# A minibinder against a Rieske (2Fe-2S) protein

The starting design is a helical minibinder of 93 residues that lays its second and third helices against a short helix and the neighboring loops of its target, a Rieske (2Fe-2S) protein. Every structure and outcome here comes from computational prediction, and none has been measured.

Target sequence: MQRGGAVGEFVEAGAARDLPEGKMRAVNIKGRAILLARVGNQYYAADDRCPHFGARLSEGRLEGVMLTCPRHGSQFDLRDGRVLKWTDFPGPVAAAGKIFKRPRPLTLYPVKRDGDRLLVQL

Starting design: MDAEALLEAFIAIMRIAIEFLRRKYGRGGDEHEAKFDRAVEIYRASGGKYTPASLWYVIQLYLYEYLPGEREFYELIRALWEREVERLRRLSQ

Co-folded model of the target and the binder:
């Protein structure tokens, strides 16, 4: 199943009032952990599991649209999922690690608001 | 701590993991041995710029990527690594 390109139904993911400006939270939708974030008047949805080691991204830091994983400091841009930084480890360790696991973008999901309802397309 | 001895411990641990993947799942093999050789070359060329924690990070990357869900094996590898690191730490006192 393709997550970033999947054509599916929008499903209810929670209330907009429960997601204040600059905050994020995890929700479980059909058994999947989904991160919801609000930046300004925009809403974002992504996998809550970091593609690095599966840490819960909702427990990390959100600075504008920059999402930082709490485990090894991977950073992603919530607008398109691209990797801004993969790991905190220095040169040779990062290089060796990438031989076994290349940096991967964060999977995003379309999200829309209908009144107070947030809807996510998985 | 002796940097070359630490790297040899890393090599031994990684070869166990690569062989486990090959035996149980029929995956990896020569491709993973080649990747591993490149990683070792990077570490040797670095002049010892690695630590027990940073080598463990790479071991974890491998286990997470290729052996997800092998919890008993993960715990075995972690215990072996910790024991070897402690042994090497004591030898450096």
């Amino acid at each position: 199943m393709q997550r970033g390109g999947a054509v599916g139904e929008f499903v209810e993911a929670g209330a907009a009032r429960d997601l204040p400006e600059g905050k994020m939270r995890a929700v479980n939708i059909k058994g999947r952990a989904i991160l919801l974030a609000r930046v300004g008047n925009q809403y974002y949805a992504a996998d809550d599991r970091c593609p690095h080691f599966g840490a819960r991204l909702s427990e990390g830091r959100l600075e504008g649209v920059m999402l930082t994983c709490p485990r090894h400091g991977s950073q992603f841009d919530l607008r398109d999922g691209r990797v801004l930084k993969w790991t905190d480890f220095p040169g040779p360790v990062a290089a060796a690690g990438k031989i076994f696991k290349r940096p991967r973008p964060l999977t995003l999901y379309p999200v829309k608001r209908d009144g107070d309802r947030l809807l996510v397309q998985l | 701590m002796d940097a070359e001895a630490l790297l040899e411990a890393f090599i031994a641990i990684m070869r166990i993991a690569i062989e486990f993947l090959r035996r149980k799942y029929g995956r990896g093999g020569d491709e993973h041995e080649a990747k591993f050789d490149r990683a070792v070359e990077i570490y040797r060329a670095s002049g010892g710029k690695y630590t027990p924690a940073s080598l463990w990070y790479v071991i974890q990357l491998y286990l997470y990527e290729y052996l997800p869900g092998e919890r008993e094996f993960y715990e075995l590898i972690r215990a072996l690594w910790e024991r070897e690191v402690e042994r090497l730490r004591r030898l450096s006192q």

Binder helix 2 runs along the target helix, from target Pro92 to Phe100. The ring of target Phe100 is surrounded by binder Met14, Lys35, Phe36, Ala39, Val58 and Tyr62. On binder helix 3, Tyr57 hydrogen bonds to target His52 and lies among target Phe53, His72, Phe89 and Val93, while Glu65 forms salt bridges with target Lys101 and Arg104.

All changes are in the binder. Each variant is made from the running best, initially the starting design, and compared with it.

## Helices 2 and 3 against the target helix

The first variant pairs Ala39→Val in helix 2 with Leu61→Glu in helix 3, and is predicted to diminish binding. In the starting design, Ala39 touches target Phe100, and Leu61 lies against target Phe53, Gly97 and Lys101. The variant cannot be placed reliably on the target, so its contacts are unknown. Crowding by valine or the cost of partly burying a carboxylate could be responsible. Neither change is kept.

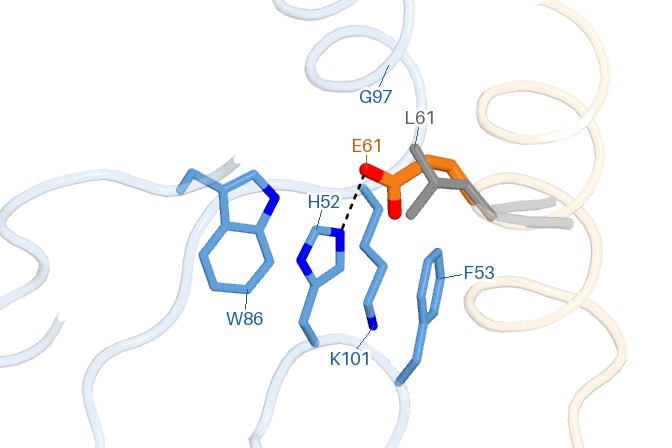
Leu61→Glu, with the old side chain in gray, the new one in orange, and target His52, Phe53, Trp86, Gly97 and Lys101 in blue. Throughout, dashed lines are the polar contacts of just the one model drawn; the description keeps to bonds found in a majority of the models.

Val58→Tyr, alone in helix 3, is computed to be unfavorable. Valine is part of the surface that receives target Phe100, and with tyrosine the prediction settles on no dependable binding arrangement. A phenol ring probably needs more room than this central position offers. The starting design remains the running best.

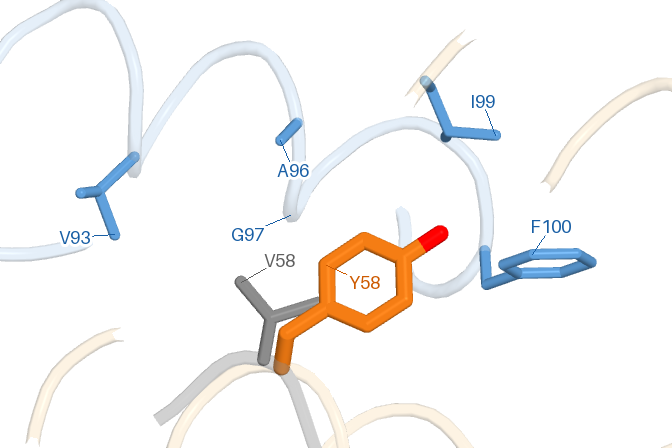
Val58→Tyr beside target Val93, Ala96, Gly97, Ile99 and Phe100.

With Tyr43→Leu in helix 2, predicted affinity increases. Leucine meets target Val93 and Ala96 just as tyrosine does, but binder Ala39 now also reaches target Ala96, and binder Val58 reaches target Gly97. These small target residues make a flat, nonpolar surface, and a more compact side chain may let the helices draw closer. Leu43 is carried forward into the running best.

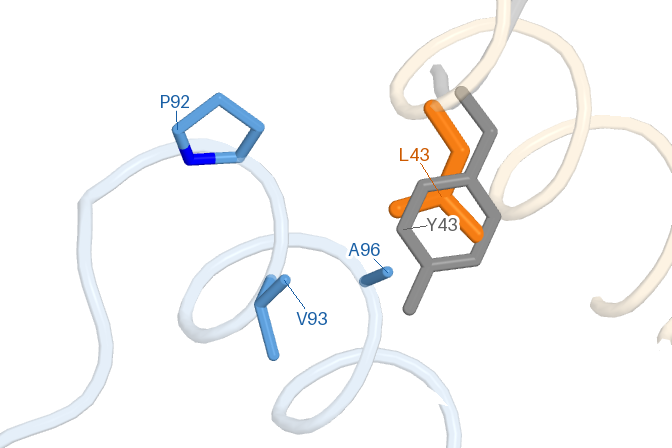
Tyr43→Leu with target Pro92, Val93 and Ala96.

## Binder Glu65 and the hydrophobic face

Glu65→Asp, in helix 3, is predicted to be tolerated, with no clear gain or loss. In the running best, glutamate touches target Lys101 and forms a salt bridge with target Arg104. The shorter aspartate pairs with Lys101 instead, and binder Tyr66 loses its hydrogen bond to the backbone of target Phe100. Either acid seems able to find a positive partner here. Glu65 stays.

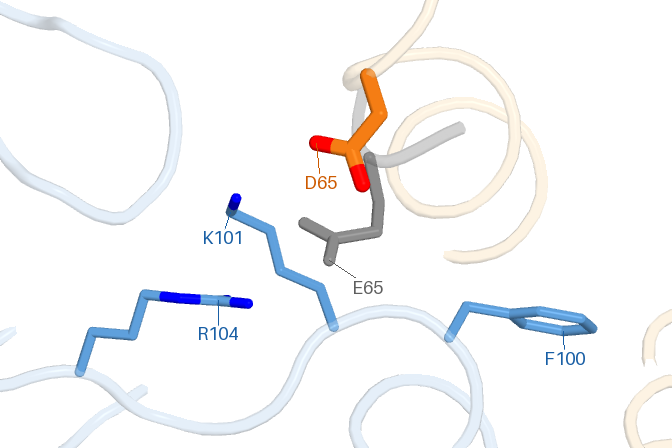
Glu65→Asp near target Phe100, Lys101 and Arg104.

Combining Val58→Tyr with Glu65→Trp is predicted to be strongly damaging. Tyr58 keeps valine's contacts with target Gly97 and Phe100 and hydrogen bonds to the backbone of target Ala96. Trp65 bonds to the backbone of target His52 but gives up the salt bridge to target Arg104. Elsewhere, target Phe100 loses binder Met14 and Ala39 while gaining binder His32, and binder Tyr57 loses a hydrogen bond to target Thr87. The new bonds apparently cannot repay a lost charge pair and a rearranged pocket. The drop exceeds that for Val58→Tyr alone, suggesting that tryptophan adds a cost, and both changes are set aside.

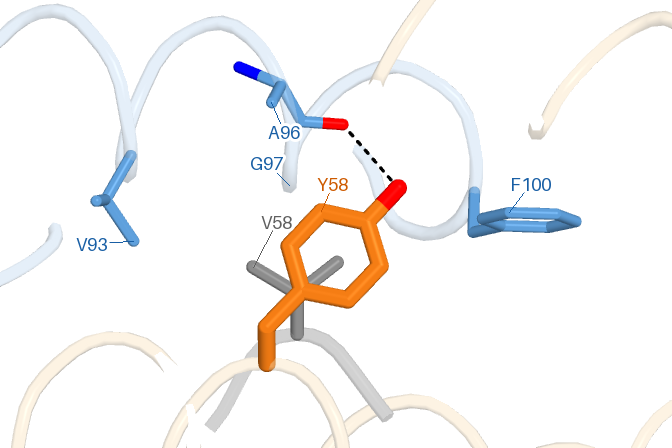
Val58→Tyr among target Val93, Ala96, Gly97 and Phe100.

For Leu61→His together with Glu65→Tyr, the predicted effect is strongly negative. Leucine's contacts with target Phe53, Gly97 and Lys101 and glutamate's bridge to target Arg104 have no trustworthy new complex to be compared with. Placing rings on successive turns of helix 3 while removing its acid may spoil both shape and charge matching. The running best is unchanged.

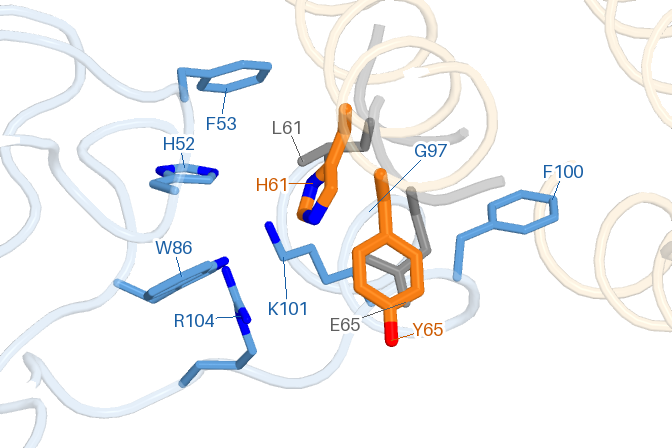
Leu61→His and Glu65→Tyr with target His52, Phe53, Gly97, Phe100, Lys101 and Arg104.

Leu43→Gly with Tyr62→Ile is predicted to diminish binding sharply. Beforehand, Leu43 covers target Val93 and Ala96, and Tyr62 in helix 3 rests against target Phe100; afterward, the binder's position is uncertain. Glycine removes a hydrophobic side chain and tends to destabilize helices, while isoleucine lacks tyrosine's broad ring. Either could matter, and neither is retained.

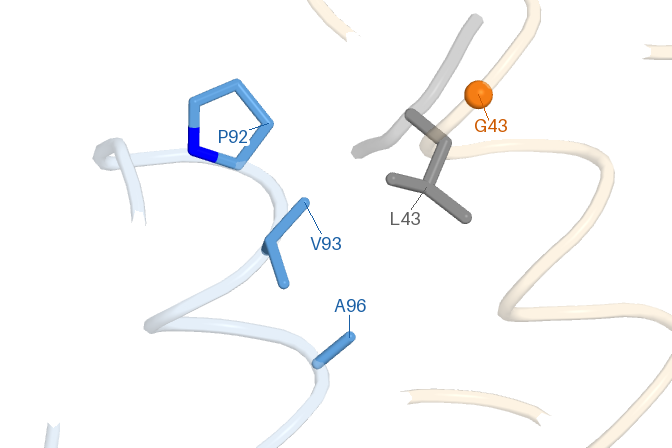
Leu43→Gly opposite target Pro92, Val93 and Ala96.

Phe36→Leu in helix 2 with Leu61→Ser in helix 3 is predicted to boost binding. Leu36 only grazes target Phe100, which phenylalanine contacts directly, and Ser61 keeps target Gly97 while letting go of Phe53 and Lys101. Neighbors gain contacts: binder Val58 with target Ala96, and binder Glu65 with target Phe100. Binder Tyr57 now leans on target Thr87 instead of hydrogen bonding to it, and binder Tyr66 loses its bond to the target backbone. Smaller side chains may let helix 3 settle more comfortably, though this variant cannot divide the credit. Both changes enter the running best.

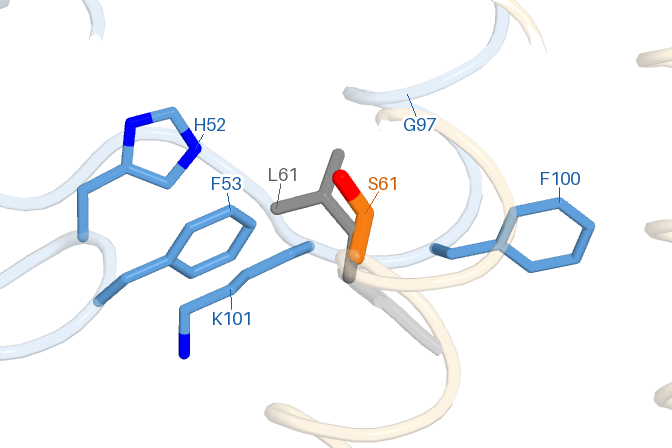
Leu61→Ser with target His52, Phe53, Gly97, Phe100 and Lys101.

## The ends of the target helix and nearby loops

When Ser54→Glu and Glu65→Val are made together in helix 3, predicted affinity decreases. Glu54 retains serine's contacts with target Phe89 and Val93 and adds target Pro90, putting a charge in nonpolar surroundings. Val65 still touches target Lys101 but cannot form the salt bridges that glutamate now makes with Lys101 and Arg104. Binder Tyr57 also parts from target Thr87, and binder Tyr66 from target Phe100. Both changes are plausible liabilities, and both are dropped.

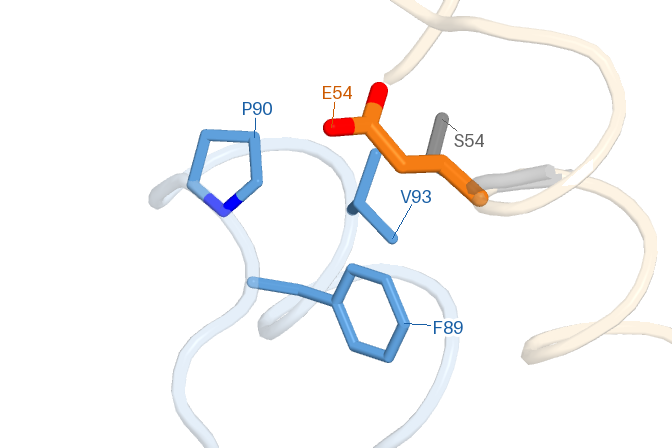
Ser54→Glu next to target Phe89, Pro90 and Val93.

Ile42→His and Leu43→Met, both in helix 2, leave predicted affinity about the same. His42 keeps isoleucine's contact with target Ala95 but not with Pro92, and Met43 covers target Val93 and Ala96 as leucine does. Flexible, nonpolar methionine looks like a reasonable stand-in on this shallow surface. The running best keeps Ile42 and Leu43.

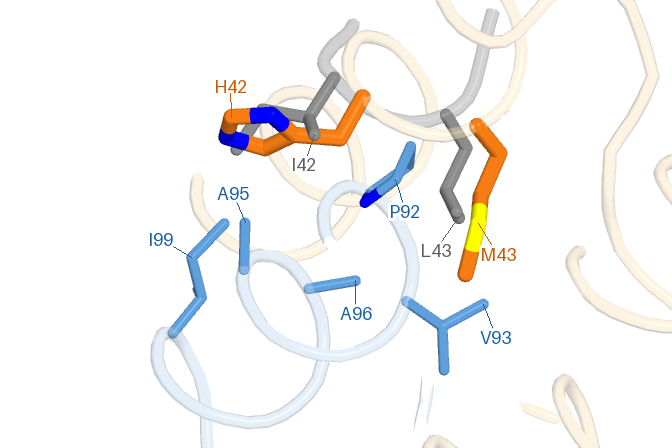
Ile42→His and Leu43→Met along target Pro92, Val93, Ala95, Ala96 and Ile99.

The variant carrying Ile42→Leu and Glu65→Trp is computed to be highly unfavorable. Position 42 trades target Pro92 for Ile99 while staying on Ala95. Trp65 spreads over target Pro51, His52, Lys101 and Arg104, without any salt bridge. Binder Lys35 and Tyr66 gain hydrogen bonds to the target backbone, yet binder Val58 leaves target Ala96 and binder Ser61 leaves target Gly97. The bulky indole may pry helix 3 away as well as removing its charge, although leucine's share is unknown. Neither change is carried on.

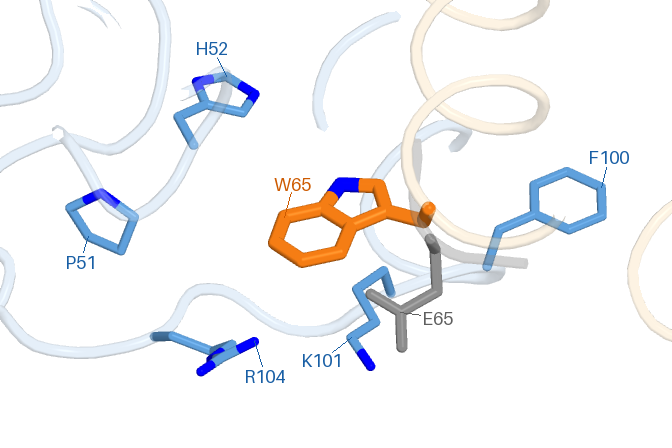
Glu65→Trp among target Pro51, His52, Phe100, Lys101 and Arg104.

For Gln60→Leu in helix 3, the predicted effect is essentially neutral. Both side chains lie against target Phe53, and leucine finds no additional partner. Greater hydrophobicity alone seems to bring little here, so the change is not adopted.

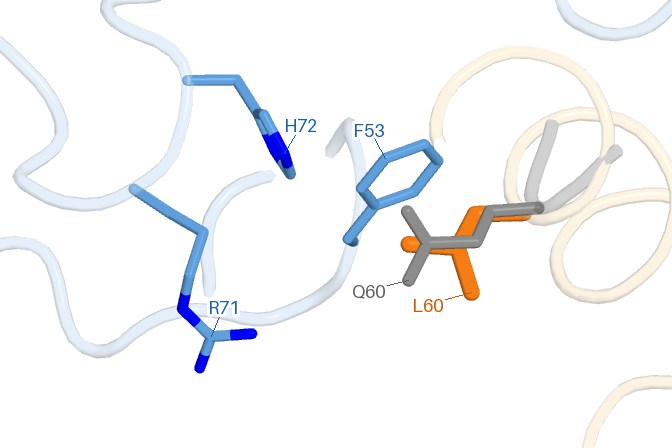
Gln60→Leu near target Phe53, Arg71 and His72.

Leu36→Ala with Glu65→Met is predicted to be damaging. Position 36 has only marginal contact with target Phe100 either way. Methionine preserves glutamate's contacts with target Phe100 and Lys101, but the salt bridges to Lys101 and Arg104 disappear. Lost charge pairing is the more visible explanation, though alanine could also loosen the binder's own core. The running best stands.

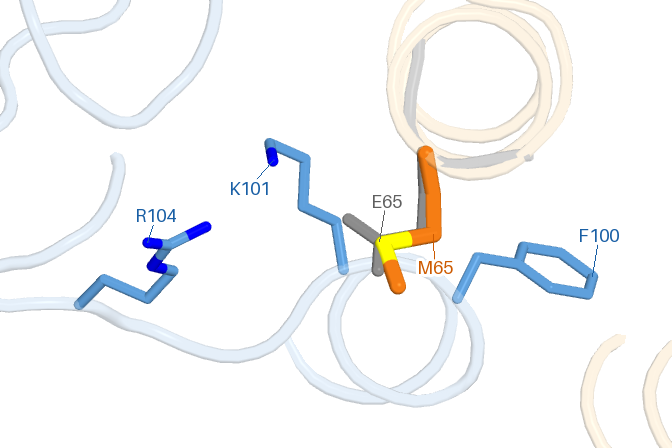
Glu65→Met beside target Phe100, Lys101 and Arg104.

Ile42→Val and Tyr57→Leu together have a negative predicted effect. Val42 holds on to target Pro92 and loses Ala95. Leu57 reaches only target Phe53 and Phe89, giving up tyrosine's hydrogen bond to target His52 and its contacts with target His72, Thr87 and Val93. Leucine probably underfills this largely aromatic recess, but the pairing prevents firm attribution. Both changes are left behind.

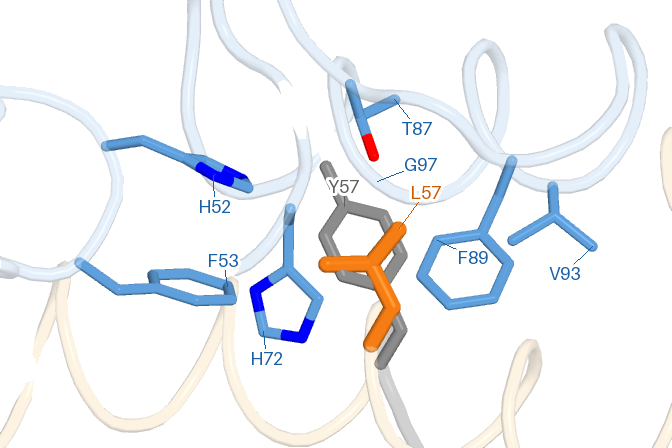
Tyr57→Leu with target His52, Phe53, His72, Thr87, Phe89 and Val93.

## Helix 3 and its flanking segments

Lys49→Arg, in the loop before helix 3, combined with Gln60→Glu is predicted to be advantageous. Lysine and arginine alike merely brush target Val93. Glu60 stays against target Phe53 and adds a salt bridge to target Arg71. Since glutamate is nearly the same shape as glutamine, the new charge pair is the likeliest explanation, although neither change is tested alone. Both join the running best.

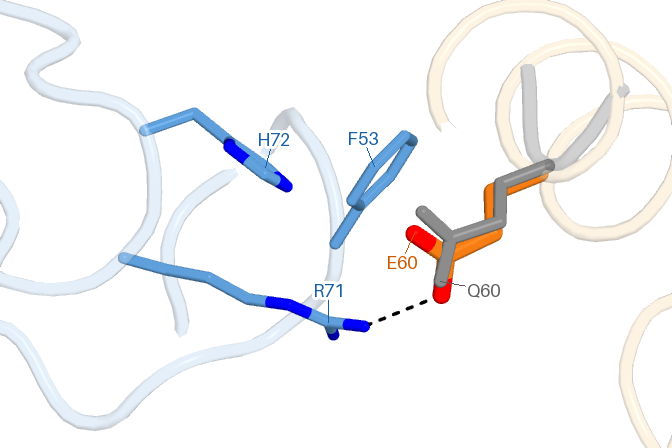
Gln60→Glu with target Phe53, Arg71 and His72.

Ser61→Leu restores the starting residue at that position, and predicted affinity decreases. Serine by now touches target Phe53 and Gly97. Leucine adds target Lys101, and binder Lys35 gains a hydrogen bond to the backbone of target Ile99. However, binder Val58 loses target Ala96, binder Glu65 loses target Phe100, and binder Tyr64 loses a hydrogen bond to target Arg71. This single change supports a preference for serine, perhaps because a small residue opposite the target's glycine lets its neighbors approach. Ser61 is retained.

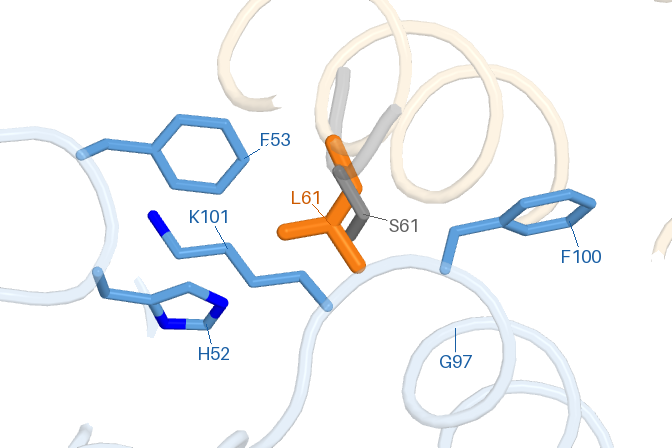
Ser61→Leu facing target His52, Phe53, Gly97, Phe100 and Lys101.

Ser54→Ile, early in helix 3, is predicted to diminish binding. Isoleucine contacts the same target Phe89 and Val93 as serine, and the differences appear in helix 2. Binder Ile42 gains target Ala96 and Ile99, while binder Ala39 loses Ala96 and binder Leu43 loses target Val93. Extra bulk may shift how the target helix is seated, which would also fit the earlier variant containing Glu54. Serine stays.

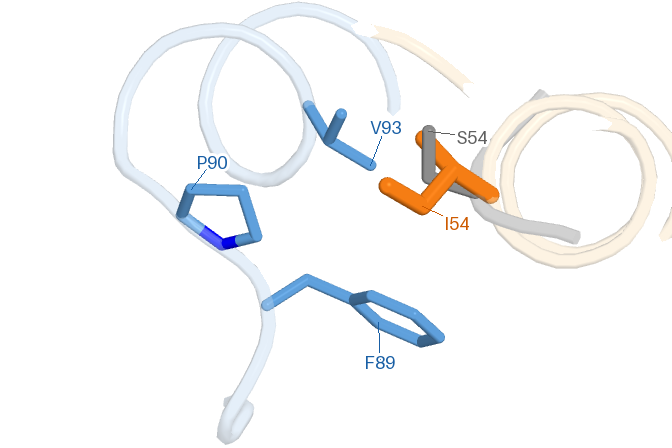
Ser54→Ile against target Phe89, Pro90 and Val93.

Tyr74→Trp, in helix 4, makes no appreciable difference to predicted binding. Tyrosine is only just within reach of target Arg71, and tryptophan has no consistent contact with the target. The position appears peripheral, and the change is not taken up.

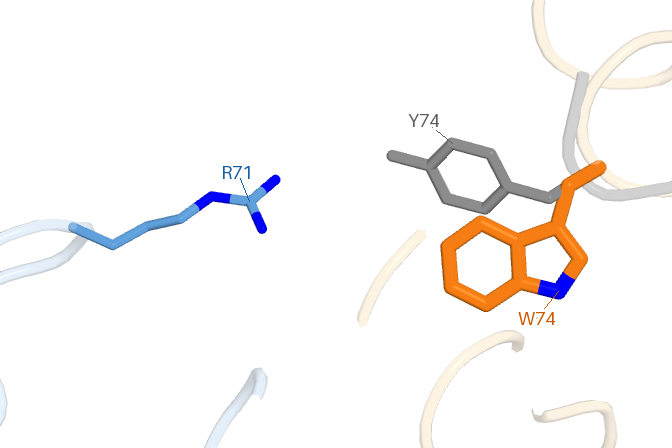
Tyr74→Trp with target Arg71.

Tyr57→Gln together with Glu65→Gln is computed to be very unfavorable. In the running best, Tyr57 sits among the target's rings and hydrogen bonds to target His52, while Glu65 pairs with target Lys101 and Arg104. No reliable complex emerges for the variant. Glutamine supplies neither an aromatic face nor a negative charge, so both sites may suffer, and the changes are discarded.

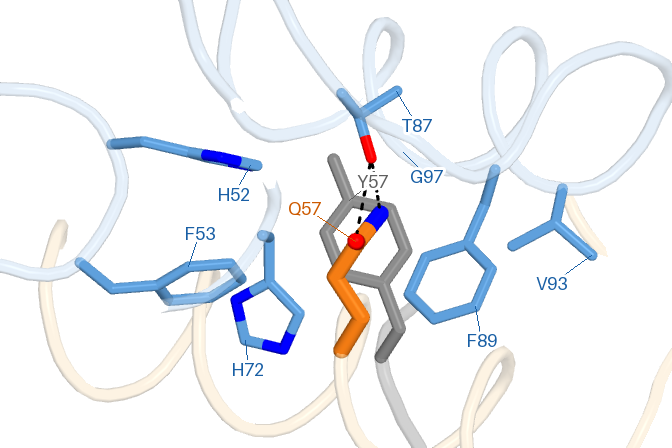
Tyr57→Gln among target His52, Phe53, His72, Thr87, Phe89 and Val93.

## The whole interface

The best design overall carries Phe36→Leu, Tyr43→Leu, Lys49→Arg, Gln60→Glu and Leu61→Ser. It is predicted to bind far better than the starting design, and its interface is modelled with confidence.

Final design: MDAEALLEAFIAIMRIAIEFLRRKYGRGGDEHEAKLDRAVEILRASGGRYTPASLWYVIESYLYEYLPGEREFYELIRALWEREVERLRRLSQ

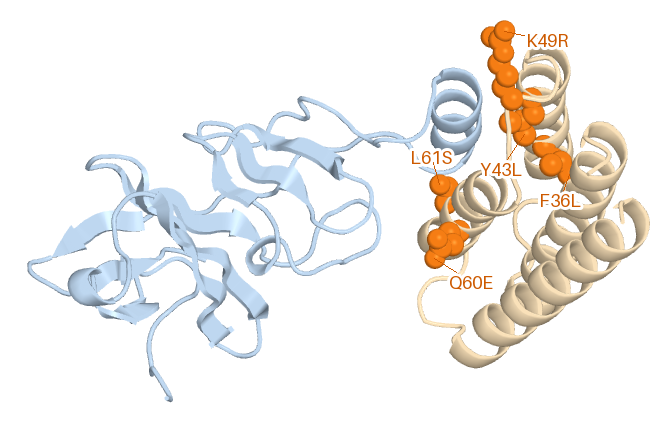
The whole final complex, with the target in pale blue, the binder in pale orange, and side chains that differ from the start as orange spheres.

The predictions favor a binder that meets the target helix with compact side chains. That means leucine or perhaps methionine at binder position 43 against target Val93 and Ala96, valine at 58, and serine at 54 and 61. Binder Met14, Lys35, Ala39, Tyr62 and Tyr66 complete the enclosure of target Phe100. Tyrosine at 43 or 58, isoleucine at 54 and leucine at 61 each fare worse than the smaller alternative, so bulk on this face is best avoided even when it adds a contact.

Toward the target loops, the predictions favor tyrosine at binder position 57, with its ring near target Phe53 and Phe89 and a hydrogen bond to target His52. They also favor acids facing the target's basic residues: glutamate at 60 for Arg71, and glutamate or aspartate at 65 for the patch formed by Lys101 and Arg104. These preferences rest largely on paired changes, but every variant that removes the ring at 57 or the charge at 65 is predicted to bind less well. Binder positions 42 and 74 appear more permissive. The favored design keeps its aromatic anchor, matches the flanking positive charges, and leaves the target helix room to sit close.